Nanobody designs against an SRPBCC family protein

The target is an SRPBCC family protein from Actinomycetota, possibly a single domain of it: MVVVIEIVRQAHVDAPVDDVWAKVSDAVRAPEWFAFAERVEVRAGDGLGQLRTQHGRWGGKPAEVDQEVIAFEPGRLLAWRHVEERLNGKPAPKFAASTEFRIELAQEDGGTSVTLRSLQEPAGRVKGWLMKAFGAKDVAKAMETSLARLSGEELGQ

The starting nanobody, numbered sequentially along its chain: QVQLQESGGGLVQAGGSLRLSCAASERTDSIKAMGWFRQAPGREREFLAQITTEDGIKYYAESVKDRTTISRDNAKNTVYLEMNNLNADDTGIYFCAASEIDYNVDEGAYDYWGQGTQVTVSS

Backbone model:
């Protein structure tokens, strides 16, 4: 049995969808709001198929995620898949065979609805009782922090 | 103690959608996850989806992930299952279940079960 784990957070941002898109679609600006990233290095391309490396921390240790943009729909959807994950410069433990991250935007009254979504497929075919998301609560909290920064609530001081 | 009541089953045409609801009789902090299973005739019961009650983390069987959504209304203590693009293989009894742990999707980890609701997909 193969199970997919989905982590979702959503918030309203008081800005036009095009302004939000300009910020969230720019990898270099990720550290301004995206709690997962201390830096994102663009290695090749732009838009669909862009290759990048996200630098951050997992449990206080340096973590790197090589990413490929797999969806790029201006004003609506940015998605990437994780190509490789490293912790302390070494391949990370393989709890997830694949991970996809999505930033979904929708225009709404007075601003933009922003949804952050993580989809994980655990590595191997683990039967039933050990189906845990790698760091799922940490991912959920980072999403909440990111949305707060994007909406300006955390940055208000 | 906790009783689960499914609703929304019935006859659906192939290519159509279903939306099932499951209401729990009472809120309890001991319930950490609610999920959906189904049992086709002559087959073992299979996991479809789970949602955790605290953080809303969702688990889906890969075989149905791209056409299935689980959701929860915290105020009503109700969990929902929506499934699109139904086919004959989706015919079966759909069960709501609840667990006092949230890291195990195996049916043996679930403490409470509804009686099930029949879904029949016709062509």
């Amino acid at each position: 049995m193969v199970v997919v784990i989905e982590i979702v957070r959503q918030a309203h941002v008081d800005a036009p969808v095009d302004d939000v898109w300009a910020k969230v679609s720019d990898a270099v600006r990720a550290p301004e709001w995206f709690a997962f990233a201390e830096r994102v290095e663009v290695r090749a391309g732009d838009g669909l198929g862009q290759l990048r490396t996200q630098h951050g921390r997992w449990g206080g240790k340096p973590a790197e995620v090589d990413q490929e943009v797999i969806a790029f729909e201006p004003g609506r959807l940015l998605a990437w898949r994780h190509v490789e994950e490293r912790l302390n410069g070494k391949p990370a433990p393989k709890f997830a065979a694949s991970t996809e991250f999505r930033i979904e935007l929708a225009q709404e009254d007075g601003g933009t609805s922003v949804t952050l979504r993580s989809l994980q497929e655990p590595a191997g075919r683990v039967k039933g009782w050990l189906m845990k998301a790698f760091g799922a609560k940490d991912v959920a909290k980072a999403m909440e922090t990111s949305l707060a920064r994007l909406s300006g609530e955390e940055l208000g001081q | 103690q906790v009783q689960l009541q499914e609703s929304g089953g019935g006859l659906v045409q192939a290519g159509g959608s279903l939306r099932l609801s499951c209401a729990a009789s009472e809120r309890t902090d001991s319930i950490k996850a609610m999920g959906w299973f189904r049992q086709a005739p002559g087959r073992e019961r299979e996991f479809l989806a789970q949602i955790t009650t605290e953080d809303g983390i969702k688990y889906y069987a890969e075989s149905v992930k791209d056409r299935t959504t689980i959701s929860r209304d915290n105020a009503k203590n109700t969990v929902y299952l929506e499934m699109n693009n139904l086919n004959a293989d989706d015919t079966g009894i759909y069960f709501c279940a609840a667990s006092e742990i949230d890291y195990n999707v195996d049916e043996g980890a679930y403490d409470y079960w509804g009686q099930g609701t029949q879904v029949t997909v016709s062509s």

All structures here are modeled, so every effect on binding is a prediction and not a measurement.

The first design makes the edit I57->L in the binder's CDR2, where isoleucine rests against target I7 and A136. Predicted binding is much weaker. The model cannot place the binder with confidence, so there are no new contacts to read. Leucine is just as large and hydrophobic but branches farther from the backbone, which suggests that this spot, between a target strand and helix, is sensitive to shape.

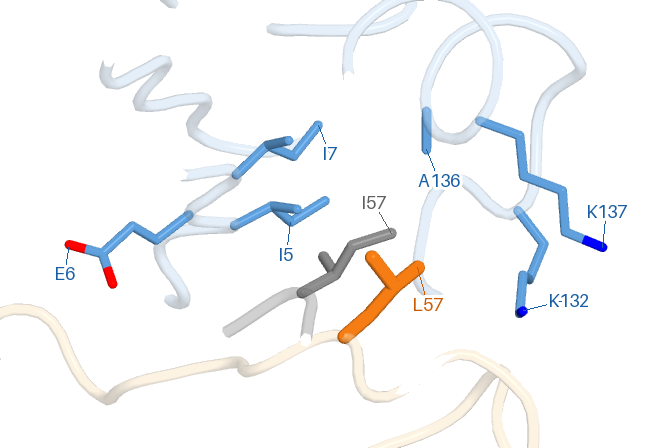
I57->L near target I7 and A136, with the old side chain gray, the new one orange and target residues blue. Dashes in these pictures mark polar contacts in a single prediction; the description keeps to bonds found in a majority of the models.

The next design applies K58->E + Y59->L + Y103->I to the starting sequence. Binder K58 has a backbone hydrogen bond and a salt bridge with target E6, Y59 lies on target V3 and I5, and Y103 in CDR3 touches target K132. The combination is predicted to be very harmful, and no reliable pose emerges. Glutamate at 58 would face the like charge of E6, a plausible cost, though the edits cannot be judged separately.

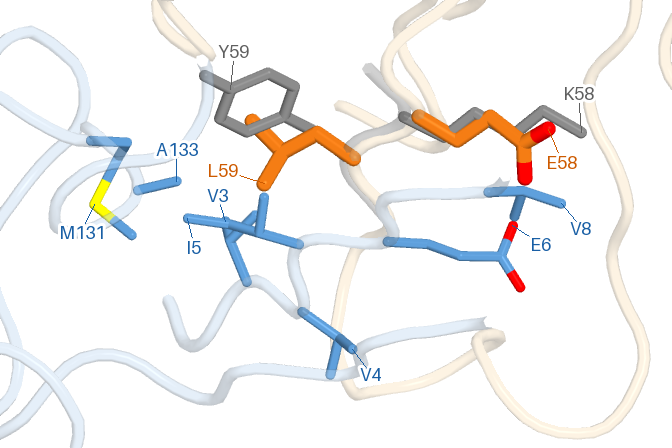
K58->E and Y59->L, overlaid on the earlier pose, near target V3, I5 and E6.

Y59->F on its own removes the hydroxyl from the binder ring that covers target V3 and I5. This is predicted to boost binding, and the design becomes the parent sequence. Phenylalanine keeps both contacts, and binder Y103 gains target M131 and A136, although the K58 salt bridge and the contact of binder D106 with target G128 drop out. A plain ring probably suits this nonpolar patch because it has no hydroxyl to strip of water.

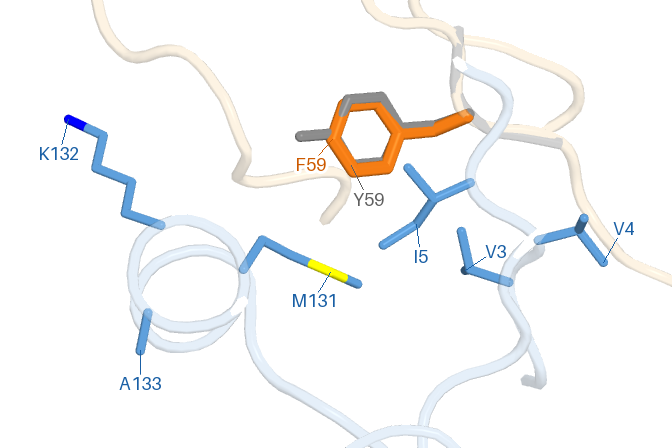
Y59->F near target V3, I5 and M131.

In CDR3, N104->M replaces an asparagine that only grazes target G128 and W129. The design ranks far lower in the predictions. Methionine does settle against W129, but binder D102 loses its salt bridge with target K132, and Y103 leaves M131 and K132. The new hydrophobic contact may come at the price of shifting the neighboring loop residues.

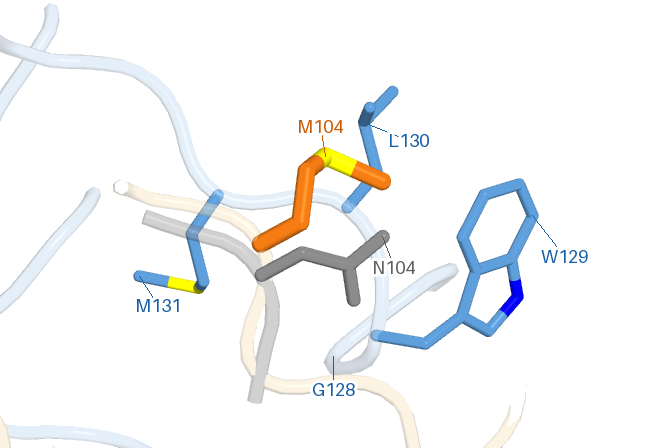
N104->M near target G128 and W129.

Another design combines K58->R + D102->Y + Y103->P. In the parent sequence, binder K58 holds target E6 through the backbone, D102 pairs with target K132, and Y103 lies against M131, K132 and A136. The result is a predicted loss. R58 forms a salt bridge with E6 but also nears the positive target R117. Y102 reaches K132 and F134, P103 hardly meets M131, and binder E62 slips off target V4. Charge repulsion and the missing ring at 103 could both contribute.

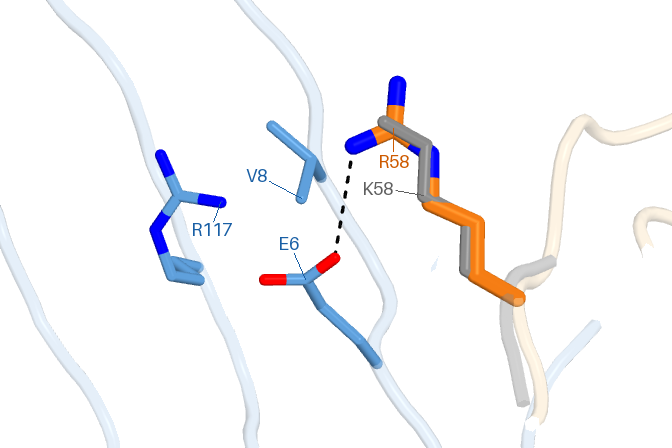
K58->R near target E6, V8 and R117.

K58->L swaps the binder's lysine, still backbone-bonded to target E6, for an uncharged branched side chain. Predicted binding is stronger, and the edit is carried forward. Leucine retains the hydrogen bond and adds side-chain packing against E6. The gain comes even though binder E54 and D102 lose their salt bridges with target K137 and K132, and Y103 leaves K132. Close nonpolar contact with the stem of E6 seems to be worth more here than an opposite charge.

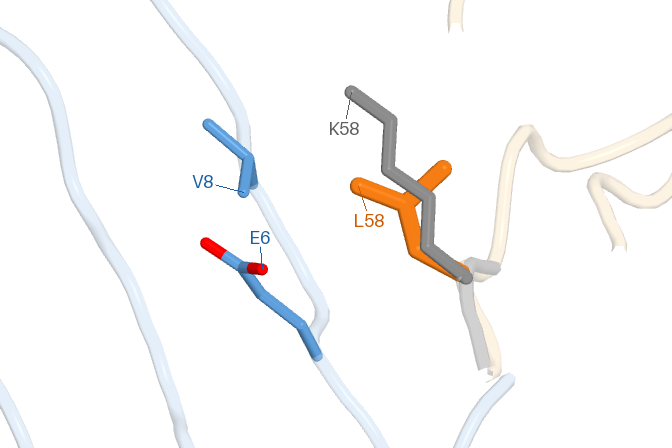
K58->L near target E6 and V8.

F59->L takes away the binder's aromatic ring over target V3 and I5. The edit is predicted to be harmless but brings no gain, so F59 stays. Leucine keeps V3 and trades I5 for target L130, while binder I57 loses A136. Binder E54 regains K137, and Y103 touches K132 and forms a backbone hydrogen bond with L130. These changes may offset one another, and the position evidently accepts a nonaromatic hydrophobe.

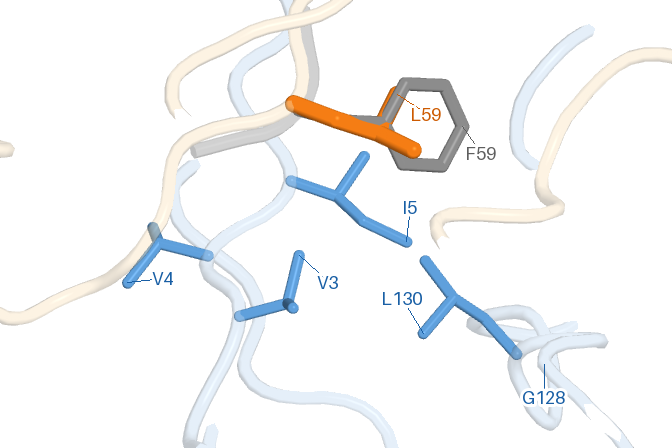
F59->L near target V3, I5 and L130.

With L58->I, the binder leucine that packs and hydrogen-bonds with target E6 gives way to its isomer. This is predicted to diminish binding. The backbone bond survives, but the side-chain contact disappears, and binder N104 picks up target G128. Branching next to the backbone probably leaves isoleucine less able to lie along E6.

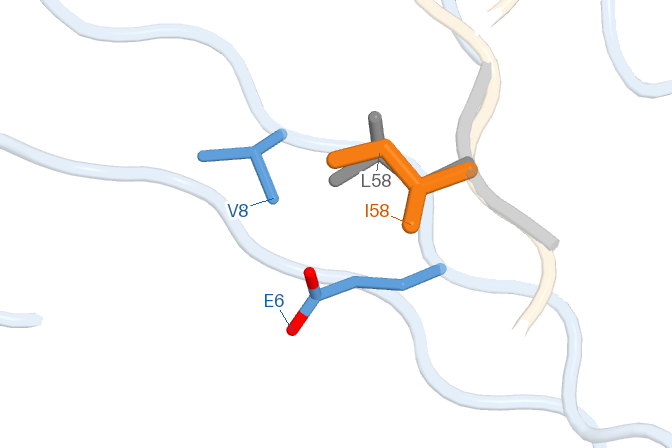
L58->I near target E6 and V8.

Y103->W enlarges a CDR3 ring that, in the current parent sequence, leans on target K137. Predicted binding is essentially unchanged, and tyrosine is retained. Tryptophan turns to target W129 and K132, while binder E54 and D55 both form salt bridges with K137. This part of the loop appears to have several comparable resting places, and the added charge pairs bring no net benefit.

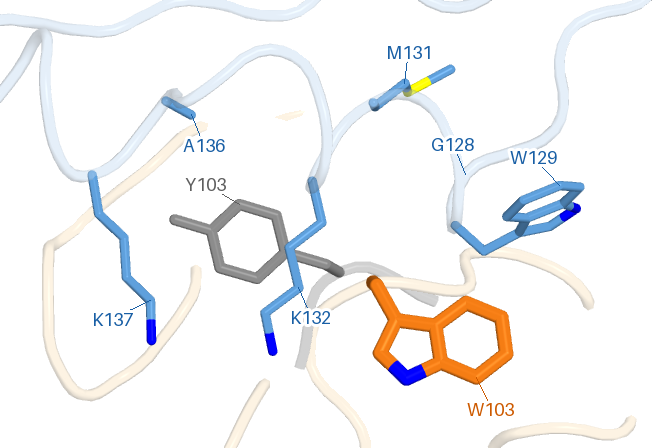
Y103->W near target W129, K132 and K137.

The following design joins L58->I + V105->L + D106->G. Binder L58 lies along target E6, V105 just brushes target M1 and V3, and D106 has no lasting contact. A large predicted loss follows. L105 fits against M1, V3 and M131, and G106 touches nothing consistently, but I58 loses its packing on E6, binder F59 leaves V3 and E62 leaves V4. L58->I is already unfavorable alone, and the CDR3 edits may further loosen the hold on the target strand.

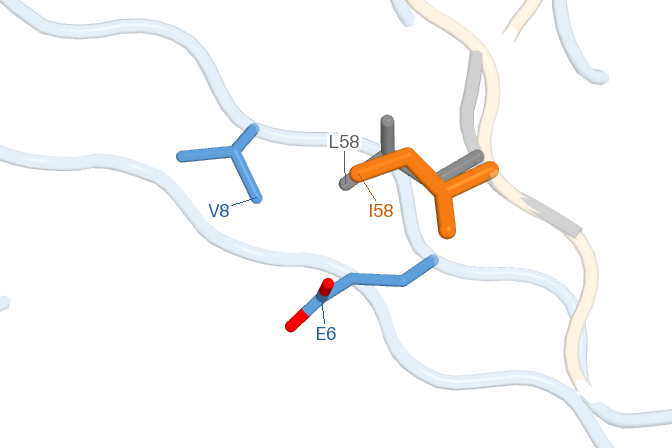
L58->I near target E6 and V8.

D55->P changes a CDR2 residue that touches target K137 and has a backbone hydrogen bond to target R9. Predicted binding is far weaker. Proline preserves both interactions and adds target A140, so the contacts do not explain the drop. It may constrain the CDR2 turn unfavorably, and it removes a negative charge beside the basic R9 and K137.

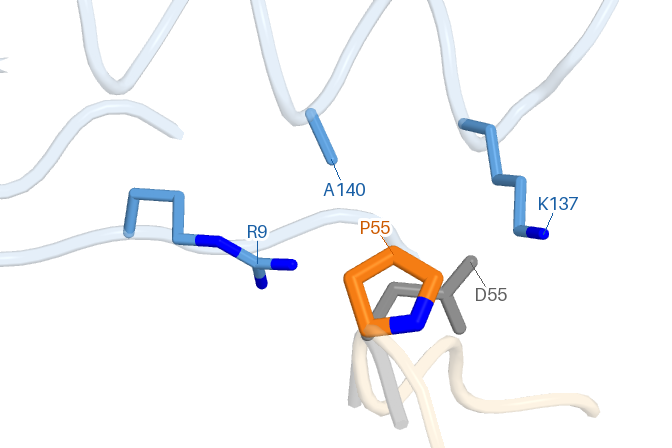
D55->P near target R9, K137 and A140.

Next comes G56->D + S99->A + G108->S. Binder G56 in CDR2 skims target R9, while S99 and G108 in CDR3 make no consistent target contact. Together the edits are predicted to be helpful, and all three enter the parent sequence. The new residues engage the target no more than the old ones, though binder E54 recovers its salt bridge with target K137. Replacing glycines may steady the loops, and aspartate may suit the positive surroundings, but no single edit can be credited.

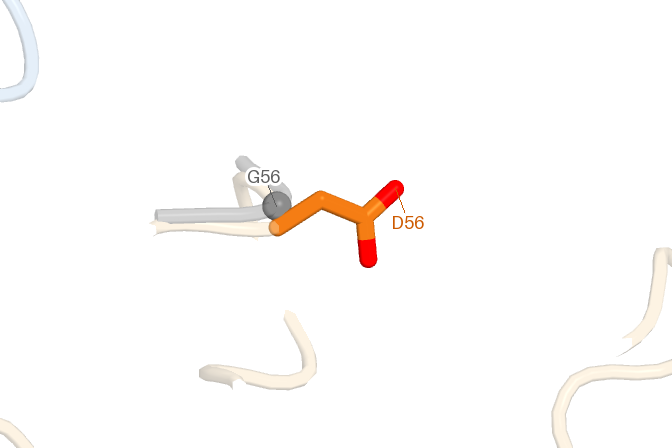
G56->D, with no target residue near enough to be drawn.

V105->I adds a carbon to a CDR3 side chain at the fringe of target M1 and V3. The design ranks lower for predicted binding. Isoleucine instead meets target R125 and L130 and forms a backbone hydrogen bond with G128. The extra contacts do not account for the loss, although reaching them might pull CDR3 into a less favorable position.

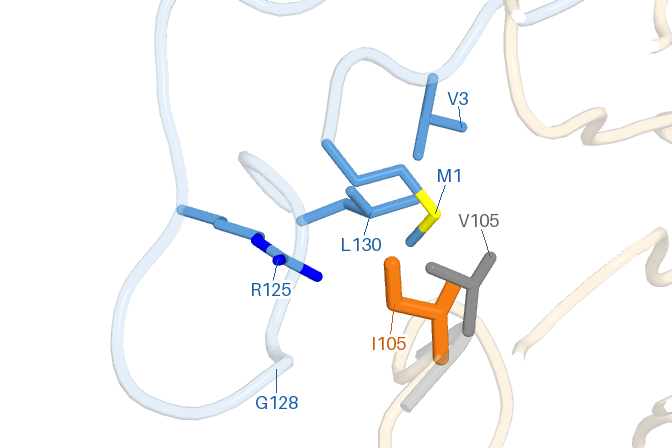
V105->I near target R125, G128 and L130.

A further design carries L58->I + F59->L + Y103->F, at binder positions that touch target E6, the V3 and I5 patch, and A136, respectively. It is predicted to diminish binding sharply. I58 keeps its E6 contacts this time, L59 moves from I5 to L130, and F103 takes over I5 and bonds to the L130 backbone. Binder I57 gains target K137, but framework K65 loses its salt bridge with E6. Since I58 fares poorly even with its packing intact, lost contact with E6 may be only part of its cost, or the other edits may be responsible.

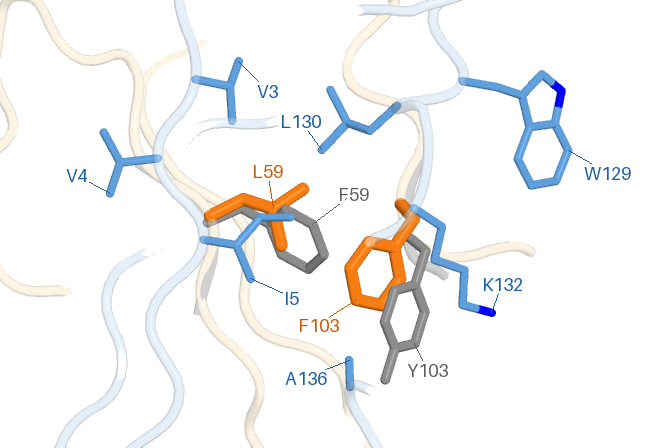
Y103->F and F59->L near target V3, I5, L130 and A136.

D102->H + N104->E + V105->S alters CDR3, where binder D102 and N104 now lack stable target contacts and V105 lightly touches target M1 and V3. Predicted binding is weaker. H102 stays unengaged, S105 makes only glancing contacts, E104 lies on target W129 and L130, and binder F59 also reaches W129. Meanwhile binder I57 loses target I7 and Y103 loses A136. The binder may be tilting toward the target loop at the expense of better packing.

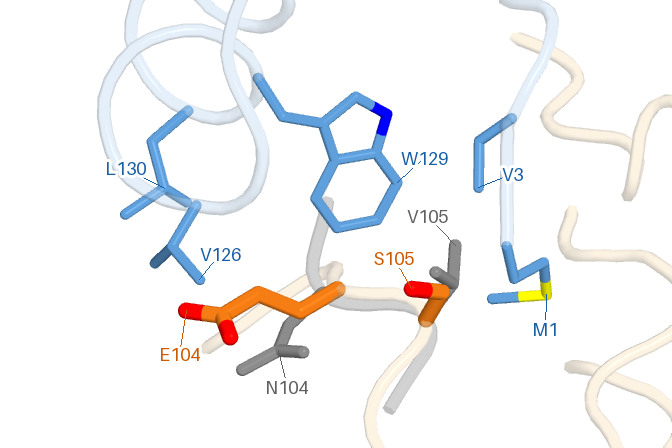
N104->E and V105->S near target M1, V3, W129 and L130.

Within CDR2, D56->E + I57->F + F59->L changes the binder residue that skims target R9, the one on I7 and A136, and the one on V3 and I5. The predicted loss is large, and the model finds no dependable arrangement for the complex. F59->L is tolerated alone and I57->L is not, so the bulky ring at 57 is the likeliest cause, though it is not tested separately.

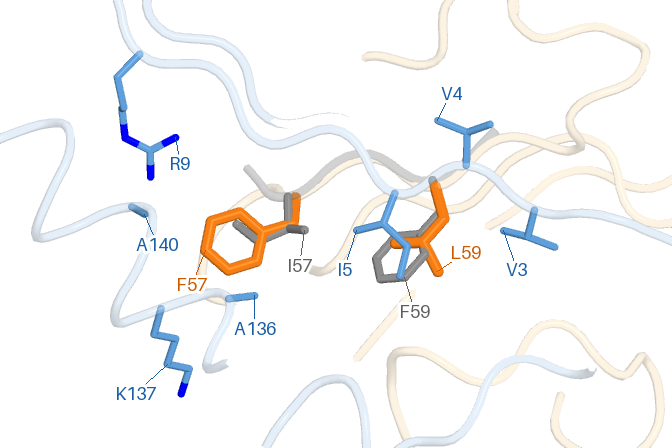
I57->F and F59->L near target V3, I5, A136 and K137.

In L58->I + F59->Y + D106->E, the outgoing binder residues contact target E6, V3 with I5, and K127, respectively. The set is predicted to be strongly harmful. I58 and Y59 keep the same partners, but E106 leaves K127 and only nears target M1 and V126. Binder I57 gains K137, while K65 loses its salt bridge with E6 and Y103 loses A136. Both CDR2 residues are less favored in single-edit comparisons, so their costs may add up.

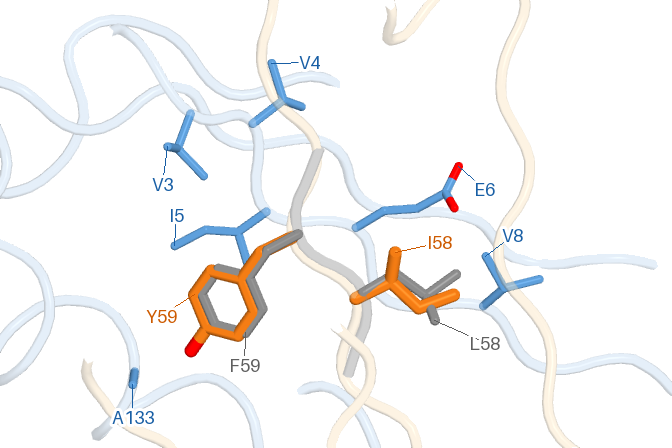
F59->Y and L58->I near target V3, I5 and E6.

The design L58->A + F59->Y + N104->D shortens the binder side chain on target E6, restores the hydroxyl over V3 and I5, and places a charge at a CDR3 position with no firm contact. It ranks much lower in predicted binding. A58 keeps only the backbone bond, Y59 exchanges V3 for target M131, and D104 just reaches G128 and M131. Binder D55 gains a salt bridge with K137 and I57 touches it, but K65 loses E6 and Y103 loses A136. Thinner packing along the target strand is a likely contributor.

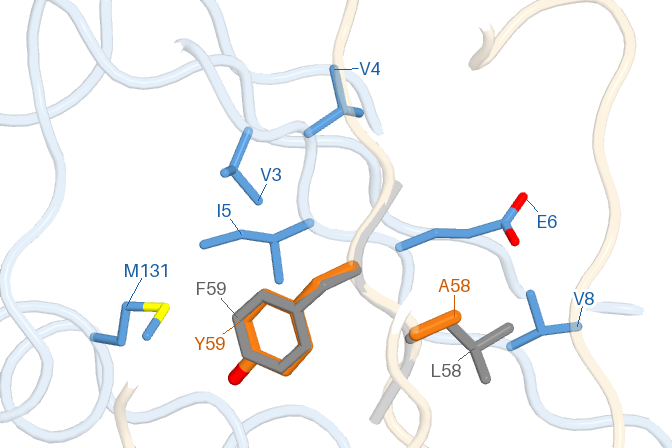
F59->Y and L58->A near target V3, I5, E6 and M131.

The best design overall carries G56->D + K58->L + Y59->F + S99->A + G108->S. Its predicted binding is much stronger than that of the starting nanobody, and its interface is modeled with confidence.

Its sequence: QVQLQESGGGLVQAGGSLRLSCAASERTDSIKAMGWFRQAPGREREFLAQITTEDDILFYAESVKDRTTISRDNAKNTVYLEMNNLNADDTGIYFCAAAEIDYNVDESAYDYWGQGTQVTVSS

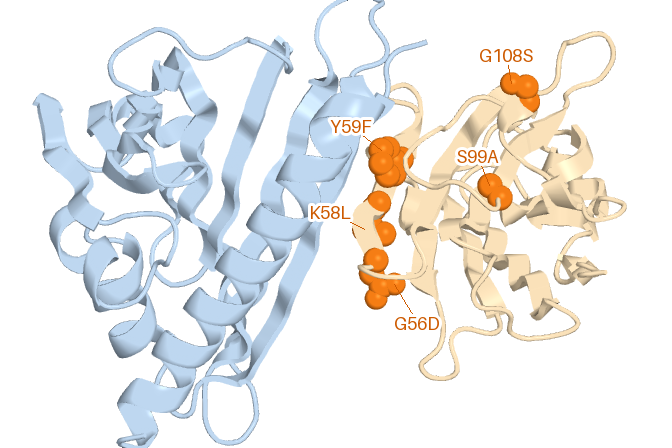
The complete final complex, with the target pale blue, the binder pale orange and side chains that differ from the start as orange spheres.

The predictions favor a binder that runs along the target's N-terminal strand, with binder L58, Y60 and E62 making backbone hydrogen bonds to target E6, V4 and V2. Around these, they favor isoleucine at 57 against target I7 and A136, leucine at 58 along E6, and a hydrophobe without a hydroxyl at 59 over V3, with phenylalanine and leucine about equal. Framework F47 covers target M1, and K65 touches V4 and pairs with E6, although these framework positions are not varied.

At the edge of the interface, the favored pattern is acidic binder residues at 54 to 56 near target R9 and K137, with A99 and S108 kept alongside D56 because they are only tested together. In CDR3, tyrosine or tryptophan serves at 103, and D106 rests on target K127. The predictions weigh against leucine and probably larger residues at 57, isoleucine at 58, proline at 55, methionine at 104 and isoleucine at 105. Added salt bridges or contacts with the target loop around W129 do not reliably help, so the models favor preserving the close fit of CDR2 on the strand.